# Substitutions in a nanobody against a BON domain-containing protein

The target is a BON domain-containing protein from Desulfovermiculus.

Target sequence: MDQDSHRQDPSFQEEMEHLSDEEAEEAIWDRIVDQAEVDMENLHLQCQNGVVSVEGLLPSALQYHELMRVLRDELNLEHVVDRIRIQDEVNLGDDEDLDLYIPDEE

Starting nanobody, numbered sequentially along the chain: EVQLVESGGGLVQAGGSLRLSCAASGSISSNNSMGWYRQAPGKQRVVVASISSGGSPDYSNSVKGRFTISRDNAKNTVYLQMNSLKPEDTAVYYCWLLIQSGLFYWGQGTQVTVSS

Backbone model:
């Protein structure tokens, strides 16, 4: 019935064009806090001339997937520069279990 | 090219259990994460669980305590044990693989239907 793109929040990306970079950063940050189950402690978000970049460390791929859902699907940001590392993917190797038992990658 | 094939879906009564499997094949780096999301008709997709190649799991709040994710790295296979199923868990469940910086692969999905 209503196939209007206004319901996909294109106004946010258009609104961002009228904000300073700092204002855009704050707006995006607030939306992530409000809409995602993501540990923001080690994230840094920048906006430069309307281009959004996000970098830092997330604890899991689940939280990465959730962050990208908000940025892409909720805020409709098409060109996000992504420099996020996922803690489990940086080859730490040792987030497994106790001293008693060391799981290996069989 | 990477391919993901899910299996294990089906019809189960509320309170029951199902175990999903997803085998990944192709050119896959050893550092990766696998997981599951689900989508019910007319609803947005919901991330369910992830597990790193090192075996560290994470869960959405809606499934914590009921679902368990695990993997077999030798087979590049991820599993989702779903216990205490509710009608609200009815959805198509998709396996996903994340191998770096936003490079996701998805499977075709497997239907899970929980009857009351």
């Amino acid at each position: 019935m209503d196939q209007d793109s206004h319901r996909q929040d294109p106004s946010f990306q258009e609104e961002m064009e009228h904000l300073s970079d700092e204002e855009a950063e704050e707006a995006i940050w607030d939306r992530i806090v409000d809409q995602a189950e993501v540990d923001m402690e080690n994230l840094h978000l920048q906006c430069q001339n309307g281009v959004v970049s996000v970098e830092g460390l997330l604890p899991s791929a689940l939280q990465y997937h959730e962050l990208m859902r908000v940025l892409r699907d909720e805020l409709n940001l098409e060109h996000v520069v992504d420099r996020i590392r996922i803690q489990d993917e940086v080859n730490l190797g040792d987030d497994e279990d106790l001293d008693l038992y060391i799981p290996d990658e069989e | 090219e990477v391919q993901l094939v899910e299996s294990g879906g089906g019809l189960v009564q509320a309170g029951g259990s199902l175990r999903l499997s997803c085998a990944a094949s192709g050119s896959i780096s050893s550092n990766n994460s696998m997981g599951w999301y689900r989508q019910a008709p007319g609803k947005q997709r919901v991330v369910v669980a992830s597990i790193s190649s090192g075996g560290s799991p994470d869960y959405s709040n809606s499934v914590k305590g009921r679902f368990t994710i695990s993997r077999d790295n030798a087979k590049n296979t991820v599993y989702l044990q779903m216990n205490s199923l509710k009608p609200e868990d009815t959805a198509v469940y998709y396996c996903w693989l994340l191998i770096q910086s936003g490079l996701f692969y998805w499977g075709q999905g497997t239907q899970v239907t929980v009857s009351s």

All structures and effects on binding described here are computed predictions, not laboratory measurements.

## Design 1

Q: The starting nanobody is the first baseline. What do G54D and D58L in CDR2 do to it?

A: Computed binding goes down sharply. In the baseline, binder Gly54 has no steady contact, while Asp58 hydrogen-bonds to and rests against target Ser60. The variant cannot be placed reliably. Leucine's side chain cannot make that bond, but either substitution could be responsible.

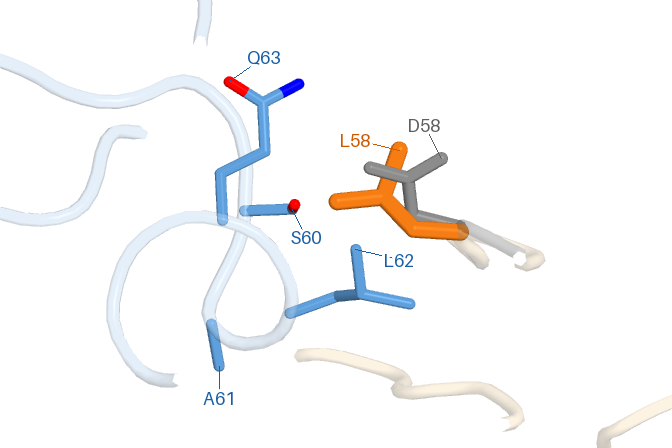
D58L is overlaid on the baseline pose near target Ser60, Ala61, Leu62 and Gln63, with the old side chain gray, the new orange and the target residues blue. Dashes in these pictures mark polar contacts in a single prediction; a bond that most other predictions lack is treated as absent in the text.

## Design 2

Q: How does S50P in CDR2 fare?

A: It is predicted to impair binding severely. Binder Ser50 sits against target Ala61 and Leu62 and hydrogen-bonds to the Leu62 backbone. With proline, no dependable pose emerges, perhaps because this spot needs a small hydroxyl-bearing side chain.

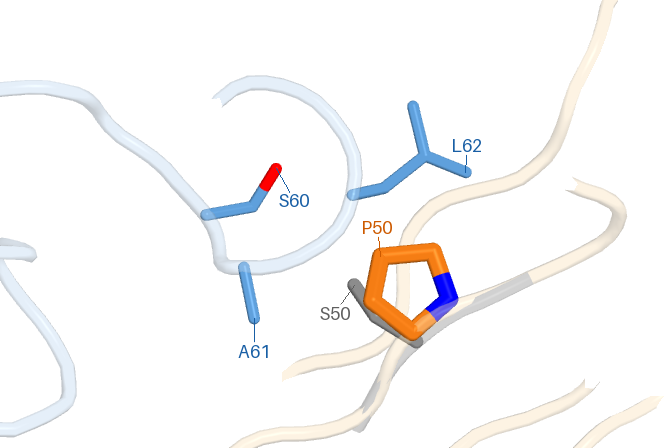
S50P is overlaid on the baseline pose beside target Ser60, Ala61 and Leu62.

## Design 3

Q: What follows from S29P in CDR1?

A: Computed binding is essentially unchanged. Neither residue touches the target steadily, which may explain the tolerance. Binder Tyr37 gains contact with target His65, but the substitution is not kept.

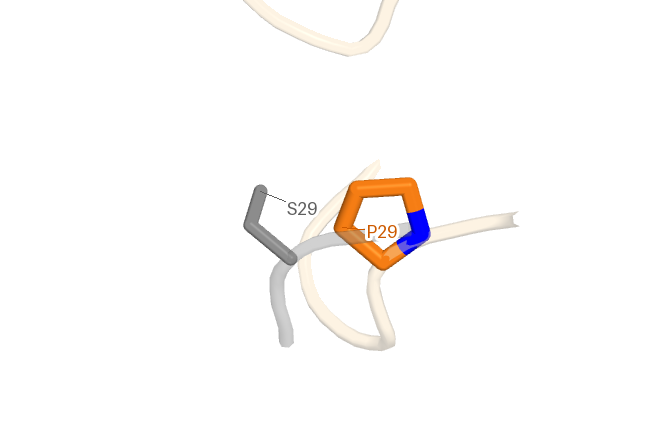
S29P is shown with no target residue close enough to draw.

## Design 4

Q: What does G55R do in CDR2?

A: Computed binding drops steeply. Binder Gly55 has no steady contact to lose, and the variant's placement is uncertain, so contacts do not explain the result. The loop may need glycine's flexibility.

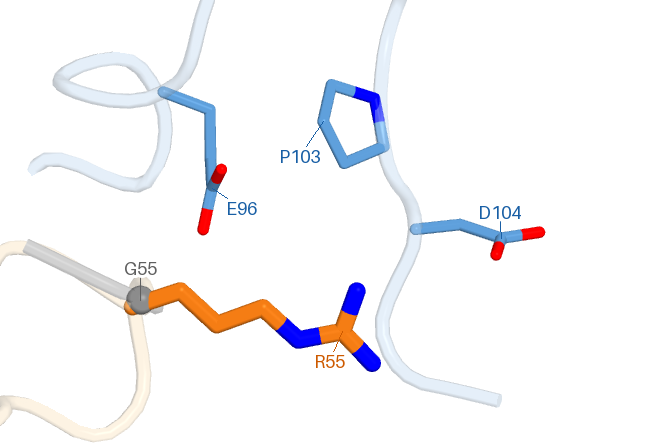
G55R is overlaid on the baseline pose near target Glu96, Pro103 and Asp104.

## Design 5

Q: What happens when CDR2 takes both S50N and G54L?

A: The pair is predicted to impair binding greatly, and gives no reliable pose. Asparagine may fit poorly where serine meets target Ala61 and Leu62, or replacing the non-contacting Gly54 may strain the loop. Their effects cannot be separated.

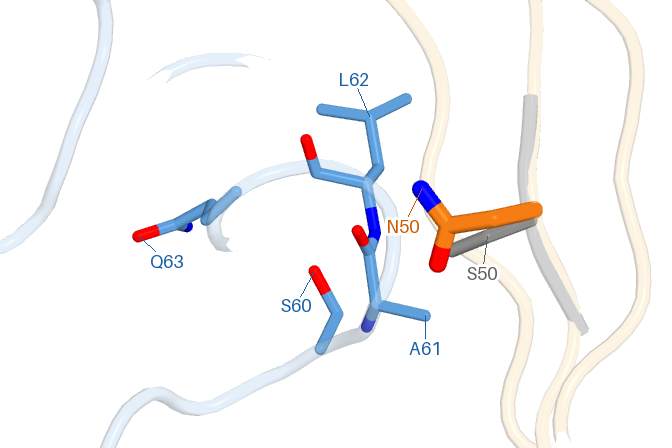
S50N is overlaid on the baseline pose beside target Ser60, Ala61, Leu62 and Gln63.

## Design 6

Q: How do L98F and S101R in CDR3 fare together?

A: Computed binding goes up, and this becomes the baseline. Binder Leu98 touches target Tyr64, whereas Phe98 also reaches His65 and Ile86. Binder Ser101 only grazes target Tyr64 and Asp82; the longer, positive Arg101 lies against Asp82, forms a salt bridge with it and hydrogen-bonds to the Ile84 backbone.

The pose shifts: binder Asp58 gains a hydrogen bond to target Gln63, while binder Gly102 and Phe104 lose contact with Tyr64. This comparison alone credits neither substitution.

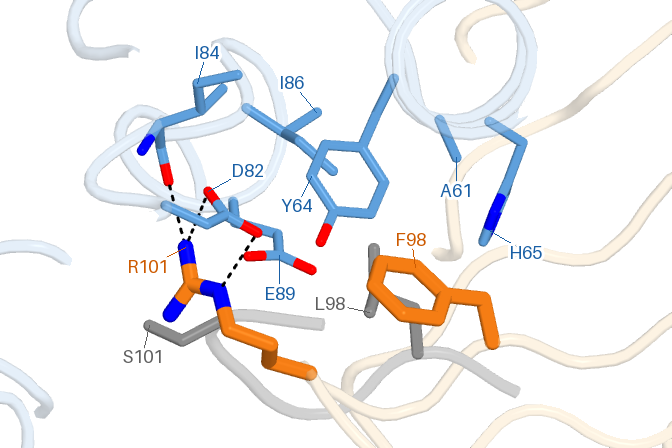
L98F and S101R appear with target Ala61, Tyr64, His65, Asp82, Ile84, Ile86 and Glu89.

## Design 7

Q: What does a neighbouring arginine, G102R, do in CDR3?

A: It is predicted to impair binding. Binder Gly102 has no steady contact in this baseline. In a shifted pose, Arg102 forms a salt bridge with target Asp82 and hydrogen-bonds to the Ile84 backbone. These are Arg101's partners in the baseline, so the arginines may compete.

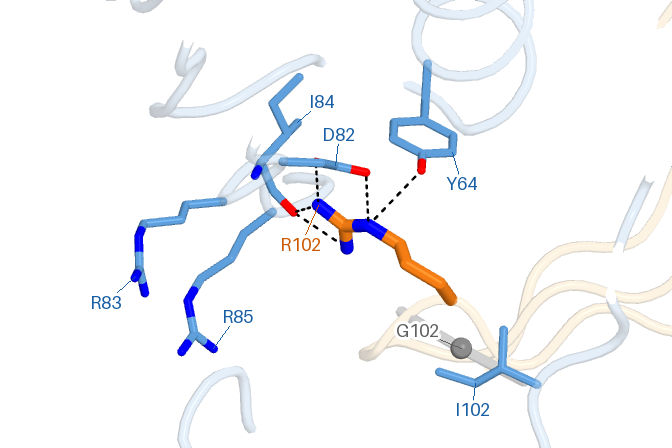
G102R, with the old binder overlaid on the new pose, appears near target Tyr64, Asp82, Arg83, Ile84, Arg85 and Ile102.

## Design 8

Q: What is the effect of N31G in CDR1?

A: Computed binding goes down. Binder Asn31 has no steady contact here, and Gly31 merely brushes target Glu89 and Leu92. As the pose moves, binder Ser33 gains a hydrogen bond to Glu89, and Phe98 trades target His65 for Ala61. Binder Arg101 loses its salt bridge to Asp82, a plausible cause of the decline.

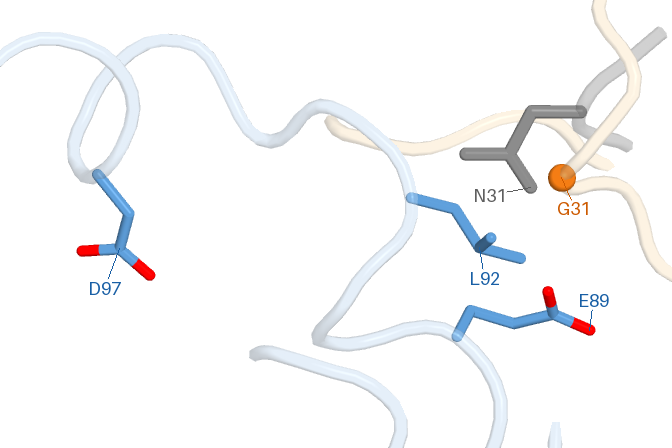
N31G appears with target Glu89, Leu92 and Asp97.

## Design 9

Q: What comes of S52G in CDR2 with F104R in CDR3?

A: Computed binding falls far below the baseline. Binder Ser52 hydrogen-bonds to target Asp88, and binder Phe104 leans on target His65. The variant has no trustworthy placement. Losing the hydroxyl, the aromatic ring or both could be to blame.

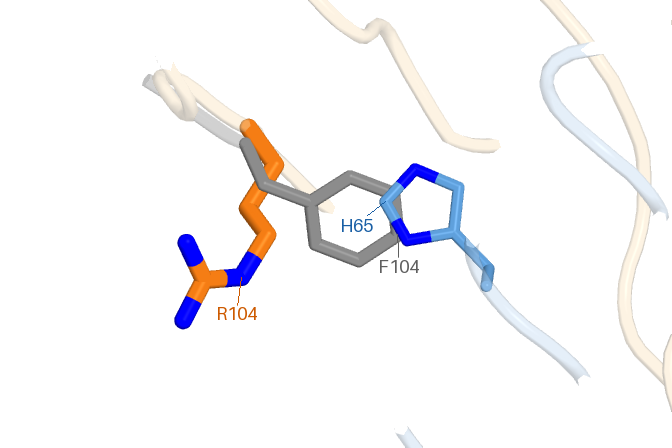
F104R is overlaid on the baseline pose beside target His65.

## Design 10

Q: How does R101L in CDR3 compare with the baseline?

A: It is predicted to impair binding strongly. Leucine loses arginine's contacts with target Asp82 and Ile84 and finds no steady replacement. The pose shifts, and binder Phe98 leaves target His65. This acidic site appears to favor a long, positive hydrogen-bond donor.

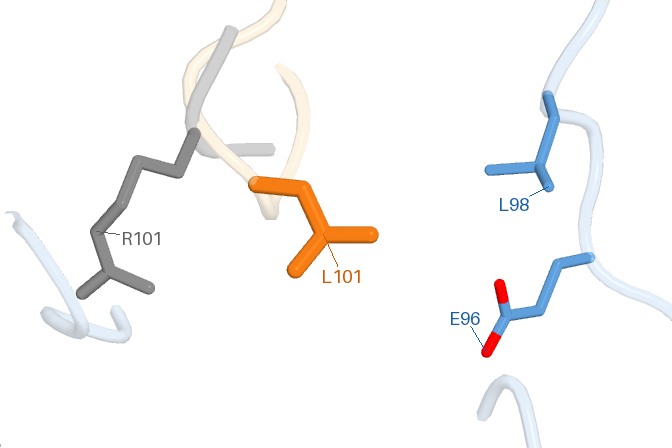
R101L, with the old binder overlaid on the new pose, appears near target Glu96 and Leu98.

## Design 11

Q: What does D58N change in CDR2?

A: Computed binding goes down heavily. Binder Asp58 rests on target Ser60 and hydrogen-bonds to it and Gln63, whereas the variant cannot be positioned with confidence. Asparagine is similar in size but neutral, suggesting that the carboxylate matters. That also fits Design 1.

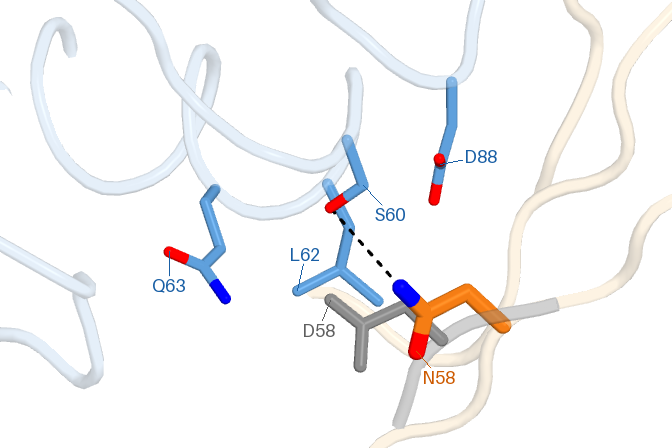
D58N appears with target Ser60, Leu62, Gln63 and Asp88.

## Design 12

Q: What happens when F98L restores leucine in CDR3?

A: It is predicted to improve binding, giving a new baseline. Binder Leu98 keeps target Tyr64 and exchanges His65 and Ile86 for Leu92. In the shifted pose, binder Asn31 meets target Asn91, binder Val47 meets target Glu66, and the binder's Ser53 backbone hydrogen-bonds to target Glu89. Binder Asp58 loses its bond to Gln63.

The smaller side chain may let the nanobody settle better. Only S101R now differs from the start, so it earns the credit for the gain.

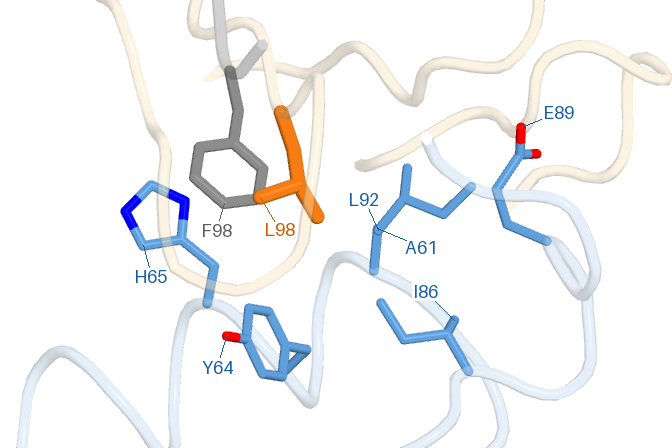
F98L appears with target Ala61, Tyr64, His65, Ile86, Glu89 and Leu92.

## Design 13

Q: How does G102R fare with Leu98 restored?

A: Computed binding plunges. In this baseline, the binder's Gly102 backbone hydrogen-bonds to target Tyr64 and Arg72. The variant yields no convincing pose; a bulky side chain may disturb those bonds or crowd binder Arg101.

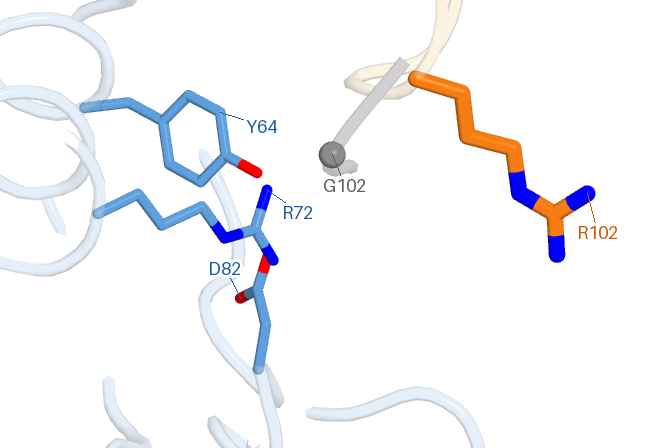
G102R appears with target Tyr64, Arg72 and Asp82.

## Design 14

Q: What if G102R comes with L103I in CDR3?

A: Together they are predicted to impair binding severely. Binder Arg102 lies against target Tyr64 and Asp82, with a salt bridge to Asp82 and a hydrogen bond to the Ile84 backbone replacing glycine's bonds. Neither residue at binder position 103 makes steady contact.

The pose moves, adding hydrogen bonds from binder Gln44 and Ser56 to target Glu74 and Asp88, respectively. However, binder Trp96 loses its hydrogen bond to target His65, Leu98 its contact with target Leu92, and Ile99 its backbone bond to target Gly93. These losses may outweigh the gains.

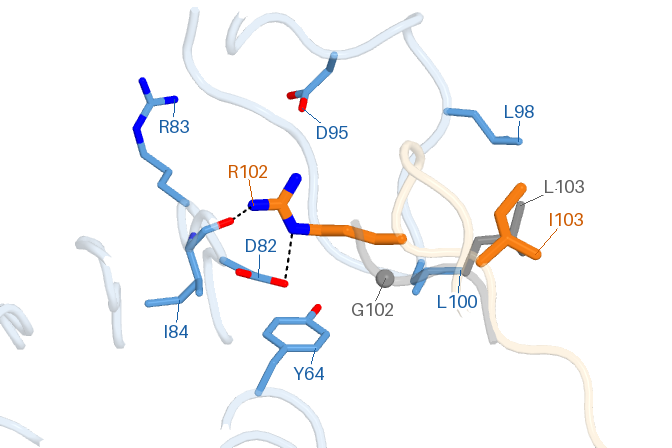
G102R and L103I, with the old binder overlaid on the new pose, appear near target Tyr64, Asp82, Arg83, Ile84, Asp95, Leu98 and Leu100.

## Design 15

Q: What does I99S do in CDR3?

A: Computed binding goes down sharply. Binder Ile99 makes a backbone-to-backbone hydrogen bond with target Gly93, while Ser99 has no steady contact. The pose shifts, breaking the Trp96 bond to target His65 and separating binder Asn31 and Leu98 from target Asn91 and Leu92. Isoleucine's branched side chain may hold the loop in shape.

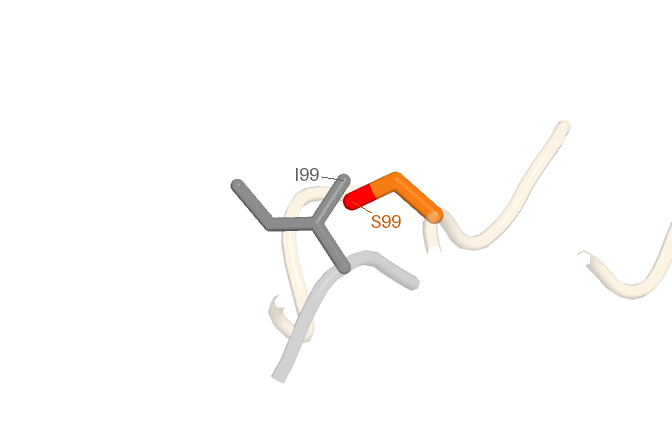
I99S is shown with no target residue within drawing range.

## Design 16

Q: What is the effect of P57A in CDR2?

A: It is predicted to impair binding. Neither residue contacts the target steadily, although binder Arg101 loses contact with target Arg83. Local contacts offer no explanation; proline may stiffen the backbone beside binder Asp58.

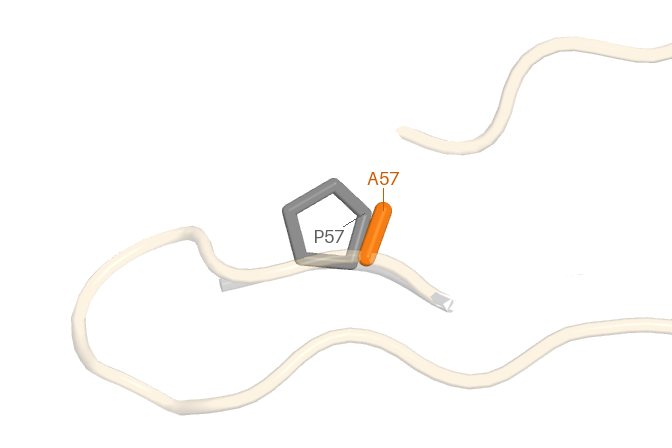
P57A is shown with no target residue near enough to include.

## What the target wants

The best design is Design 12, the starting nanobody plus S101R. Its computed binding is far above that of the start, and its predicted interface is moderately confident.

Final sequence: EVQLVESGGGLVQAGGSLRLSCAASGSISSNNSMGWYRQAPGKQRVVVASISSGGSPDYSNSVKGRFTISRDNAKNTVYLQMNSLKPEDTAVYYCWLLIQRGLFYWGQGTQVTVSS

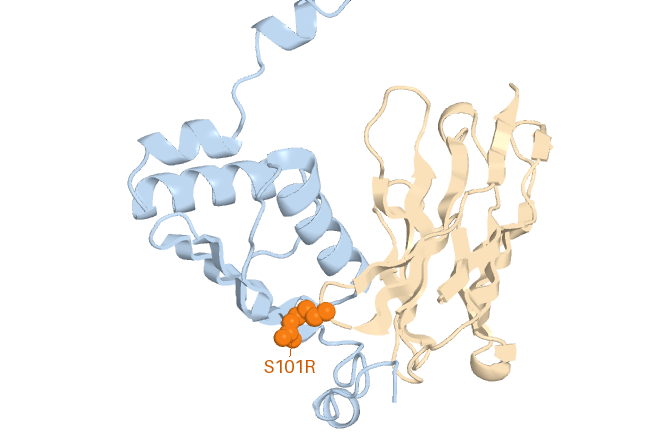
The final complex shows the target in pale blue, the binder in pale orange and the S101R side chain as orange spheres.

In CDR3, the predictions favor arginine at 101, reaching target Asp82 and the Ile84 backbone. They favor hydrophobic Trp96, Leu98 and Phe104 around target Tyr64 and His65, with leucine preferred to phenylalanine at 98. Binder Ile99 and Gly102 supply backbone hydrogen bonds.

Elsewhere, they favor a small polar Ser50 against target Ala61 and Leu62, and the Asp58 carboxylate beside target Ser60. Binder Asn31, Ser52 and Ser53 engage the target loop from Asp88 to Asp94, while framework Arg45 pairs with target Asp73.

The predictions argue against a second arginine at 102, leucine at 101, serine at 99, and replacing binder Asn31, Gly55 or Pro57 merely because they lack steady contacts in a given pose.